# Antibody substitutions against the immunity factor for TNT

This site on the Mycolicibacterium immunity factor for TNT mixes acidic and basic side chains with exposed backbone and nonpolar patches. A binder has to cover the nonpolar surface while offering partners to the polar groups it takes away from water.

Target sequence: MNPLSPYRELMSWANRAGYSVTPTDQTNATVFWSDPGGEIRYYCRNEYGQRVSLTRVTREGPEELVLIAATNEVLQRYLIGRFGNVIRDELGLDVLRAPWTVDQVAEGYAVTDMGDDGCRALLRDGSVVAKAPEATLSLLTLVPLSHYMRLSIADLMDSFLDPHGAPLLENGHYA

Starting antibody Fv: VH: EVQLVESGGGLVQPGGSLRLSCAASGFAFSSSAMSWVRQAPGKGPEWVANITPLGRTTHYVDSVKGRFTISRDNAKNSLYLQMNSLRAEDTAVYYCARTTVDYGPMDYWGQGTLVTVSS VL: DIQMTQSPSSLSASVGDRVTVTCRASEFIDKYLNWYQQKPGKAPKVLIYATIVLQSGVPSRFSGSGSGTDFTLTISSLQPEDFATYYCQQSLKKPWTFGQGTKLEIK

Folding the sequences together gives this model.
């Protein structure tokens, strides 16, 4: 059995994005999945220590790594952003812009070059916060995440519901 | 494998109507946003309409608002475009396309169906 | 609406050449710029999304760069199968809009 309790706020958020949540599957993963008969599944699993992994399966594809997060709270922030733009689209709001270059990473954070493990790392004060695969795609994952880390879960969710993205964005720009 | 197959195109007089269909298979249709994109002869593509995965929100290019209606039937894995009050400038190949929400690329396109609006 | 202007409108090049196509947005679109390839009689095919990310299965000779309003598609060493028309498309604001295209012809 997965010892992690379901994340109530995140479960509701995922439901708004059209995803159902299985709190604990046969592999002790929390699973976010599209619609019955839908083909997108995200698997969240406890790893060594407090680390959590997120993988994705699409209908006929292999299970692929999306993110390794140092803590559950890091992963929650990633998923809020991931589902947040789906929610915005369903509400008829414009896409909430995300930063994406190394020089746009949030103050106090850094993104590494590609490591031997095929991942970049997001660092806070030298400590690994998250890792993501792929040379260019990892920037689109980690740079926005560095900004999400600066907000509470509630403020981050509010940002995705605000037409202008406040408080994550200020006048269309990251603070 | 992903397949998107459009149908329902043809020759129609100005002011007429057509209903385009797109049959989807090989992917999570009910979890994907979908678009119609048209391309007039010798011209670049023009995005026409988009519908969210659950069908709750639609968007249109201004030139078709009030005349075209995008819809989906997730139980049948089908996307539709009802086109009314057709004009000569609507003449184009119409593609259905799967879209992603985050960055908006249309990463799978059908073969297209030709709509000709001519007297 | 955001207008997308491509240049050049057509281009002739030889196999092995480095080819550059540009795209300018009429207003700021950040990184929300996608590139498509279209061969005669076929639907467009996405090459690059989010300015820089290569779509799966696309050869590494294709790359994208730019930000804000000015964007570039580069083919580092042109191959015979790259004969096509190339389109940019912004996806920040609906209506999503395409450029008018750049036709690449092989000498």
């Amino acid at each position: 059995m997965n010892p992690l309790s379901p994340y109530r706020e995140l479960m509701s958020w995922a439901n708004r994005a059209g995803y159902s949540v299985t709190p604990t599957d046969q592999t002790n993963a929390t699973v976010f999945w599209s619609d019955p008969g839908g083909e997108i599944r995200y698997y969240c699993r406890n790893e060594y220590g407090q680390r959590v992994s997120l993988t994705r399966v699409t209908r006929e594809g292999p299970e692929e790594l999306v993110l390794i997060a140092a803590t559950n709270e890091v992963l929650q922030r990633y998923l809020i952003g991931r589902f947040g733009n789906v929610i915005r689209d369903e509400l008829g709001l414009d896409v909430l812009r995300a930063p994406w270059t190394v020089d746009q990473v949030a103050e106090g954070y850094a993104v590494t070059d590609m490591g031997d493990d095929g991942c970049r790392a997001l660092l806070r004060d030298g400590s690994v916060v998250a890792k993501a695969p792929e040379a260019t795609l990892s920037l689109l994952t980690l740079v926005p995440l560095s900004h999400y880390m600066r907000l509470s879960i509630a403020d981050l969710m509010d940002s995705f519901l605000d037409p202008h993205g406040a408080p994550l964005l200020e006048n269309g720009h990251y603070a | 494998e992903v397949q998107l197959v459009e149908s329902g195109g043809g020759l129609v007089q100005p002011g007429g109507s057509l209903r385009l269909s797109c049959a989807a298979s090989g992917f999570a249709f009910s979890s994907s946003a979908m678009s119609w994109v048209r391309q007039a002869p010798g011209k670049g593509p023009e995005w026409v309409a988009n519908i969210t995965p659950l069908g709750r929100t639609t968007h249109y290019v201004d030139s078709v608002k009030g005349r075209f209606t995008i819809s989906r039937d997730n139980a049948k894995n089908s996307l539709y475009l009802q086109m009314n009050s057709l004009r000569a400038e609507d003449t184009a190949v119409y593609y259905c396309a799967r879209t992603t929400v985050d960055y908006g690329p249309m990463d799978y396109w059908g073969q297209g169906t030709l709509v000709t609006v001519s007297s | 609406d955001i207008q997308m202007t491509q240049s050049p409108s057509s281009l002739s090049a030889s196999v092995g050449d480095r080819v550059t196509v540009t795209c300018r947005a009429s207003e700021f679109i950040d990184k929300y710029l996608n590139w498509y390839q279209q061969k005669p009689g076929k639907a467009p095919k996405v090459l690059i999304y989010a300015t820089i990310v290569l779509q799966s299965g696309v050869p590494s000779r294709f790359s994208g760069s730019g930000s804000g309003t000015d964007f570039t598609l580069t083919i580092s060493s042109l191959q015979p199968e790259d004969f096509a028309t190339y389109y940019c498309q912004q996806s920040l604001k609906k209506p999503w809009t395409f450029g008018q295209g750049t036709k690449l012809e092989i000498k």

All structures and changes in binding here are computed, not measured. Numbering runs sequentially along each chain rather than by an antibody scheme. Binder residues are marked heavy or light, and all others belong to the target. Each step modifies the parent sequence, the best design up to that point.

1. Let's talk about light I52N with light K94N. The pair is predicted to hurt binding severely. In the parent sequence, light I52 rests against target W100 and light K94 forms a salt bridge with D89. Asparagine supplies neither the nonpolar surface nor the charge, but the variant has no reliable modelled pose, so the cause is uncertain. Both substitutions are dropped.

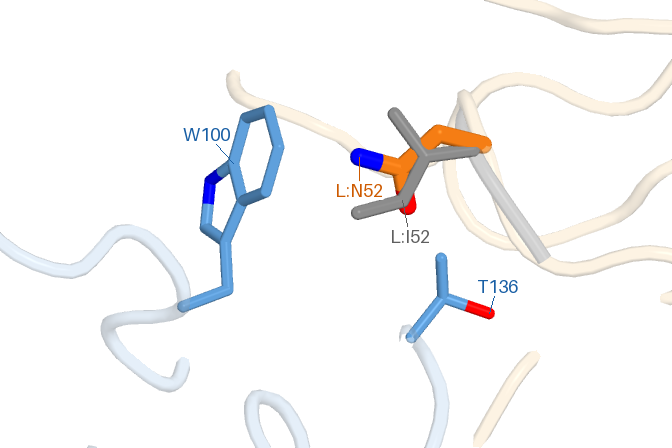
Light I52N, overlaid on the parent's pose near target W100 and T136, with the old side chain gray, the new one orange and target residues blue. Dashes in these pictures mark polar contacts in a single prediction; only those that persist from model to model count as bonds in the text.

2. Within the binder, heavy S31R and light Y32F greatly decrease predicted affinity. Heavy S31 hydrogen-bonds to target S34 and lies against I40, where arginine may be too bulky. Light Y32 covers V95 and R97 and bonds to the A98 backbone through a hydroxyl that phenylalanine lacks. Either substitution could be responsible, and the variant cannot be placed with confidence. Neither is kept.

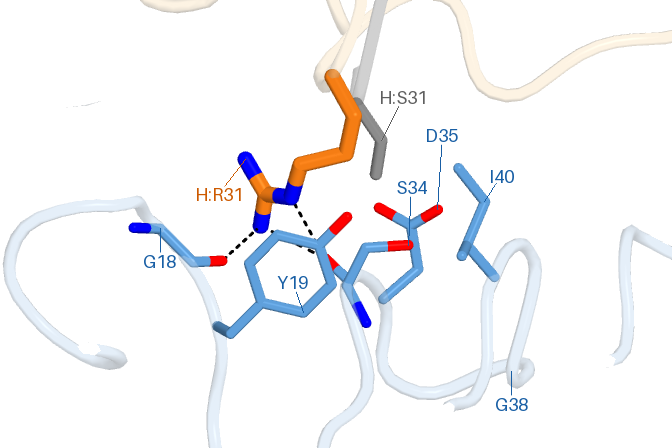
Heavy S31R beside target S34, D35 and I40.

3. Relative to the parent sequence, the variant with heavy G26L, heavy Y103L and light F28Y probably binds about the same. Heavy 26 still only grazes target R59, as light 28 does R97. Leucine at heavy 103 gives up most of the tyrosine's contact with L140. Elsewhere, some packing on E90 and N85 disappears, perhaps offset by a new hydrogen bond from the heavy R56 backbone to E90. The parent sequence stands.

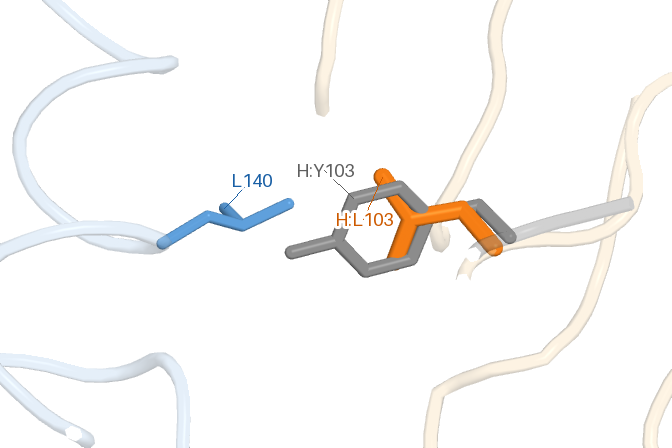
Heavy Y103L beside target L140.

4. With heavy A33F and heavy V101L in place, predicted binding falls. Heavy A33 just reaches target D89, and heavy V101 sits against N85 and D89. Enlarging both may crowd this helix, although there is no dependable pose to confirm it. Both substitutions are discarded.

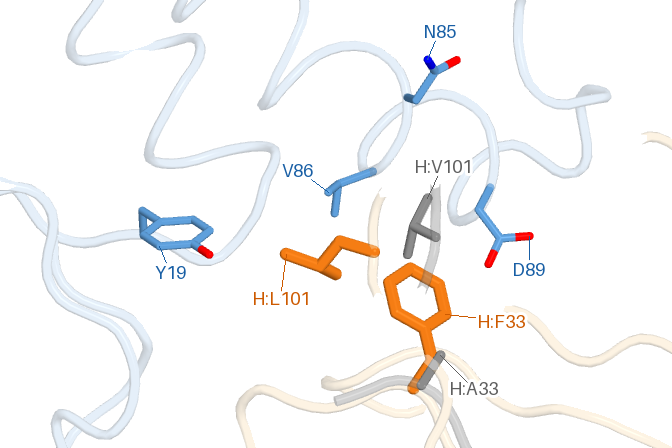
Heavy V101L and heavy A33F near target N85, V86 and D89.

5. Heavy Y103M with light L54F: a much worse binder, by prediction. Heavy Y103 leans on target L140, whereas light L54 has no consistent target contact. The variant finds no convincing pose, and since leucine at heavy 103 is tolerated in step 3, loss of the ring is not a sufficient explanation. The parent sequence stays.

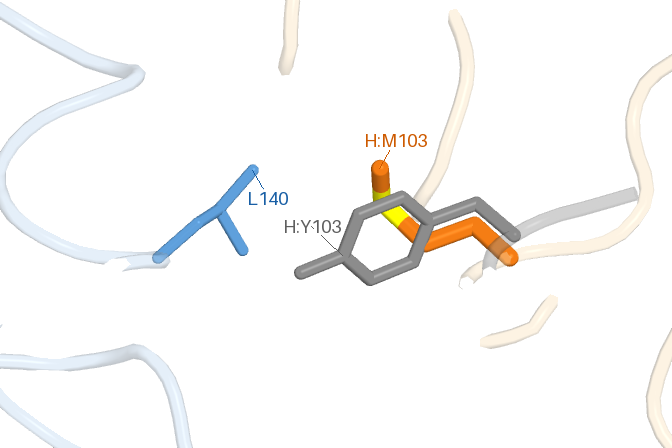
Heavy Y103M beside target L140.

6. Let's talk about heavy A28G with heavy T52S. Together they are expected to help binding. Serine at heavy 52 preserves the packing against target D89 and E90 and the hydrogen bond to E90, while glycine loosens contact with E39 and I40. The heavy R56 backbone gains a bond to E90, and heavy T57 trades packing on E90 for a bond to the G92 backbone. Heavy S31 loses its bond to S34 but meets Y19. The smaller residues may let the loops settle differently, and both are carried forward.

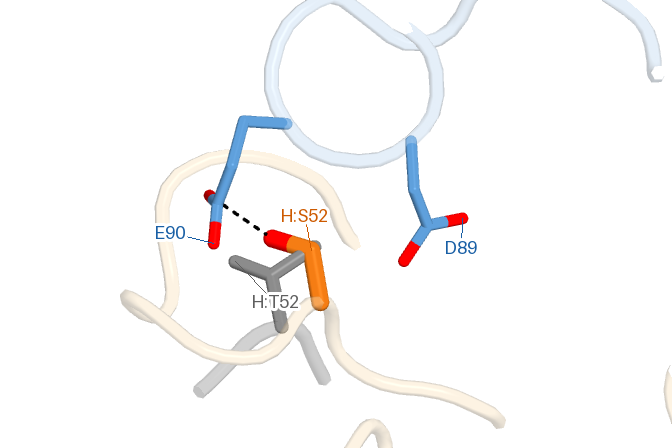
Heavy T52S beside target D89 and E90.

7. Within the binder, heavy T100E and light K31R leave predicted affinity essentially unaltered. Heavy 100, previously without stable contact, now brushes target R82 but forms no salt bridge. Arginine at light 31 keeps the lysine's bond to the A98 backbone and its contact with W100, while its other packing moves from L140 to A98. This looks like an even exchange, and neither substitution is retained.

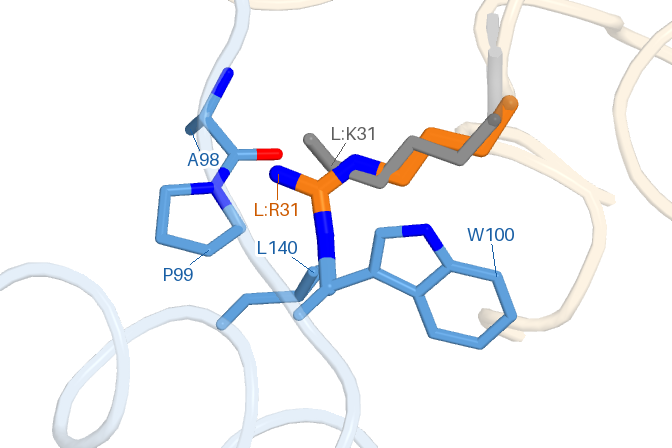
Light K31R near target A98, W100 and L140.

8. Relative to the parent sequence, the combination of heavy P53A, heavy R56L and light K31R probably binds about equally well. Replacing proline frees a backbone NH, and heavy 53 switches from packing against target E90 to hydrogen-bonding with it. Heavy 56 keeps its backbone bond to E90 and adds packing, while light R31 behaves as in step 7. The new contacts bring no evident net benefit, so the parent sequence is unchanged.

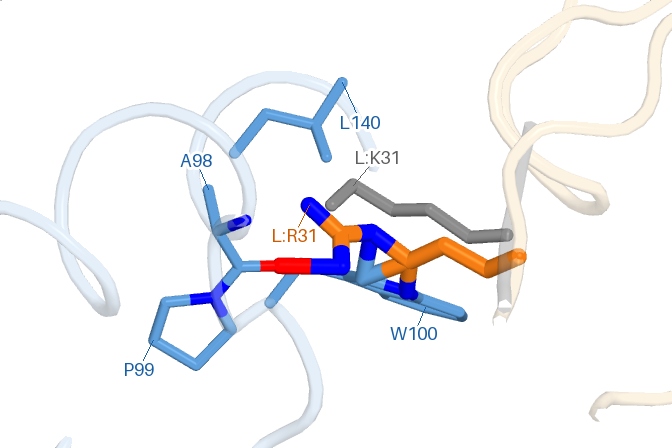
Light K31R with target A98, P99, W100 and L140.

9. With heavy T57A and heavy P105Y in place, modelled binding rises. Heavy 57 surrenders its hydrogen bonds to the backbone of target E90 and G92 and simply rests on E90. Heavy H59 now packs against G92 and bonds to its backbone, and the light K94 backbone bonds to D94, though contacts with Y19 and V86 fade. Alanine may make room for the histidine, but heavy Y105, which has no steady target contact, could act indirectly. Both join the parent sequence.

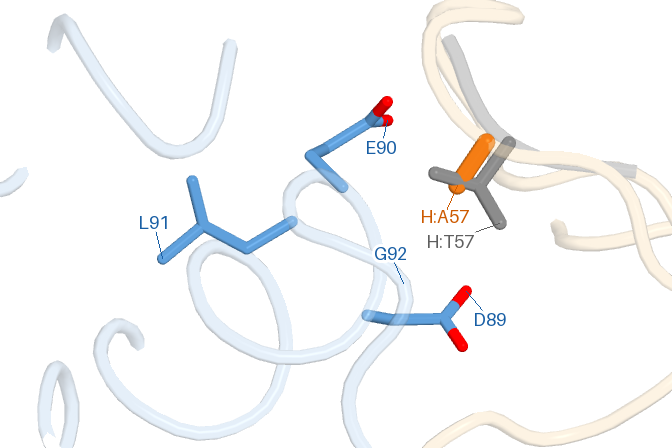
Heavy T57A near target E90, L91 and G92.

10. Heavy G28A, heavy R56L and heavy A57T: a worse predicted binder. Heavy A28 recovers its packing on target E39 and I40, and heavy L56 holds E90 as arginine does. Heavy T57 regains its bonds to the target backbone, but heavy H59 loses G92 and heavy D102 loses packing on N85. Mirroring step 9, this suggests that threonine and histidine compete for G92, though no substitution is isolated. None is kept.

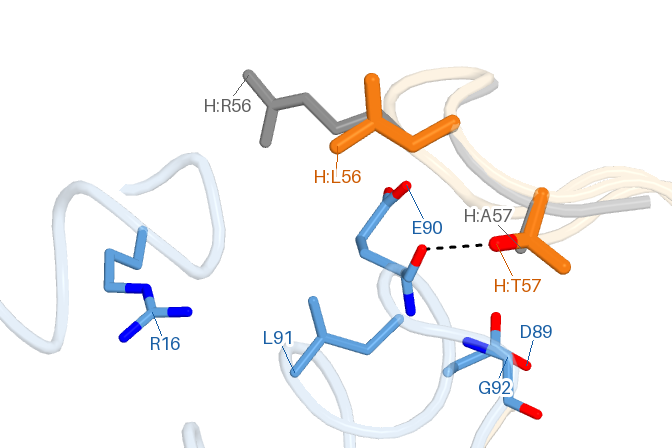
Heavy A57T and heavy R56L near target R16, E90 and G92.

11. Let's talk about heavy G28P, heavy P53A and light K31R. The set is predicted to help binding. Where glycine scarcely reaches the target, heavy P28 fits against E39, I40, T58 and R59. The heavy A53 backbone bonds to E90, and light R31 lies on W100 and T101, giving up A98 and L140. Light V53 gains T136, while hydrogen bonds to D35 and W100 and some W100 packing are lost. Proline is the likeliest contributor, since the other two appear without benefit in step 8, albeit in a different background. All three are carried forward.

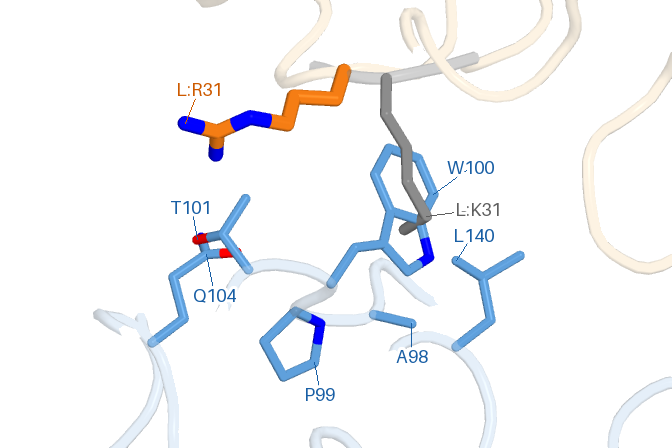
Light K31R near target A98, W100 and T101.

12. Within the binder, heavy S30N, heavy V101N and light Y32T sharply decrease computed affinity. Threonine at light 32 keeps only target R97, losing the tyrosine's packing on V95 and W100 and its bonds to the L96 and A98 backbone. Heavy N101 retains D89 but not N85, which also loses its bond to heavy D102. Heavy 30 remains marginal, and a restored bond from heavy S31 to S34 apparently cannot compensate. The variant is set aside.

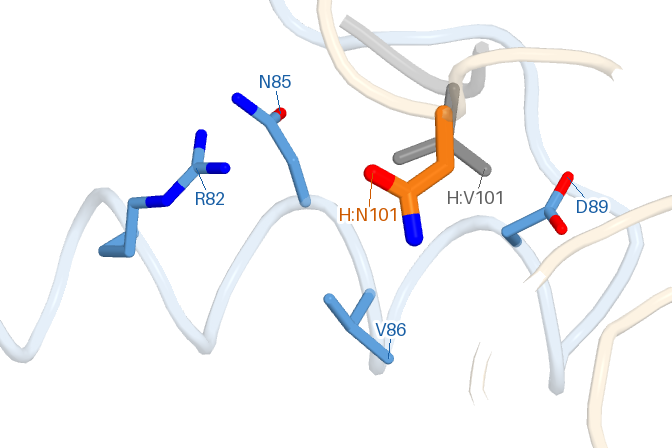
Heavy V101N near target R82, N85 and D89.

13. Relative to the parent sequence, light Y32R with light Y49D is expected to bind far worse. Arginine only skims target V95, L96 and R97, perhaps repelled by R97 and unable to mimic the flat ring. Light 49, in the framework, loses its faint contact with the nonpolar L137 and L140. Hydrogen bonds to N85 and D94 also vanish, although one to D35 returns. Neither substitution is adopted.

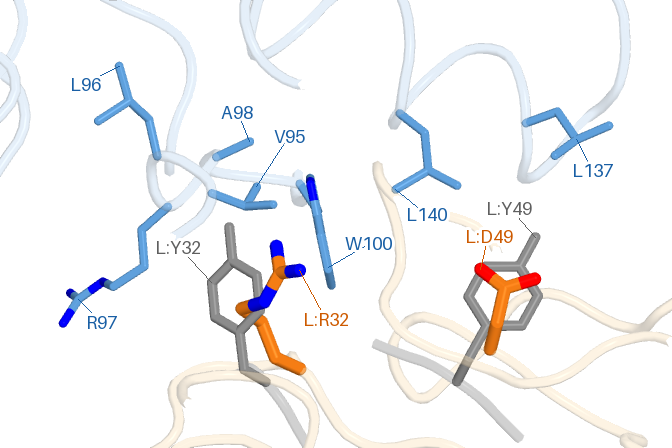
Light Y32R and light Y49D near target V95, R97, L137 and L140.

14. With heavy M106L and light K94R in place, predicted binding stays about level. Neither residue at heavy 106 engages the target consistently. Light R94 keeps the backbone bond to target D94 and adds salt bridges to D89 and D94 and a bond to the L93 backbone. The cost of desolvating these charges may cancel the gain. The parent sequence is retained.

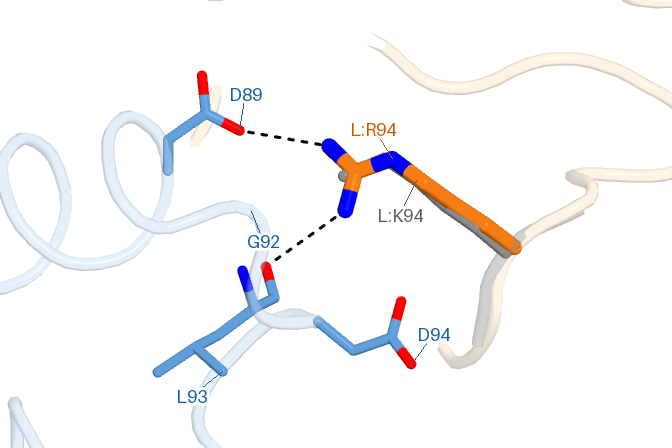
Light K94R near target D89, L93 and D94.

The best design comes from step 11 and is predicted to bind far better than the start, with a confidently modelled interface. It carries heavy A28P, T52S, P53A, T57A and P105Y, plus light K31R.

Final sequence: VH: EVQLVESGGGLVQPGGSLRLSCAASGFPFSSSAMSWVRQAPGKGPEWVANISALGRATHYVDSVKGRFTISRDNAKNSLYLQMNSLRAEDTAVYYCARTTVDYGYMDYWGQGTLVTVSS VL: DIQMTQSPSSLSASVGDRVTVTCRASEFIDRYLNWYQQKPGKAPKVLIYATIVLQSGVPSRFSGSGSGTDFTLTISSLQPEDFATYYCQQSLKKPWTFGQGTKLEIK

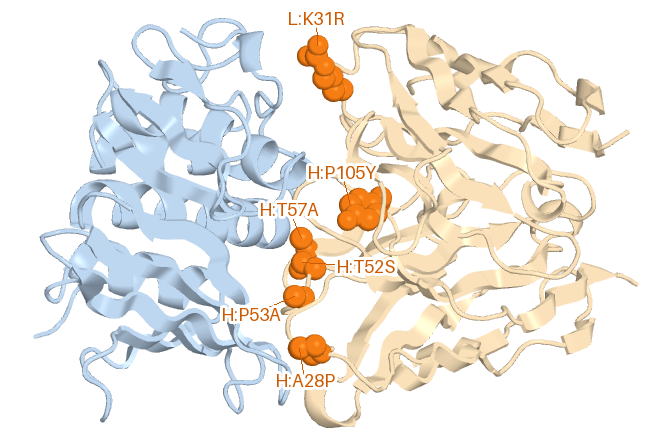
The whole final complex, with the target pale blue, the binder pale orange and side chains that differ from the start as orange spheres.

Because every step combines substitutions, preferences at single positions are inferences. On the heavy chain, the predictions favor surrounding target E90 with a small hydroxyl side chain at heavy 52 and the backbone of heavy 53, 54 and 56. They favor alanine at heavy 57, leaving G92 to heavy H59, and proline at heavy 28 against E39, I40, T58 and R59. Compact, nonpolar heavy V101 suits N85 and D89, while acidic heavy D102 pairs with R82.

On the light chain, they favor tyrosine at light 32, whose ring covers V95, R97 and W100 while its hydroxyl reaches the target backbone. Acidic light D30 pairs with R97, and either lysine or arginine at light 31 lies along W100. The predictions argue against replacing light Y32, enlarging heavy 33 and 101 together, or counting on extra salt bridges to strengthen binding.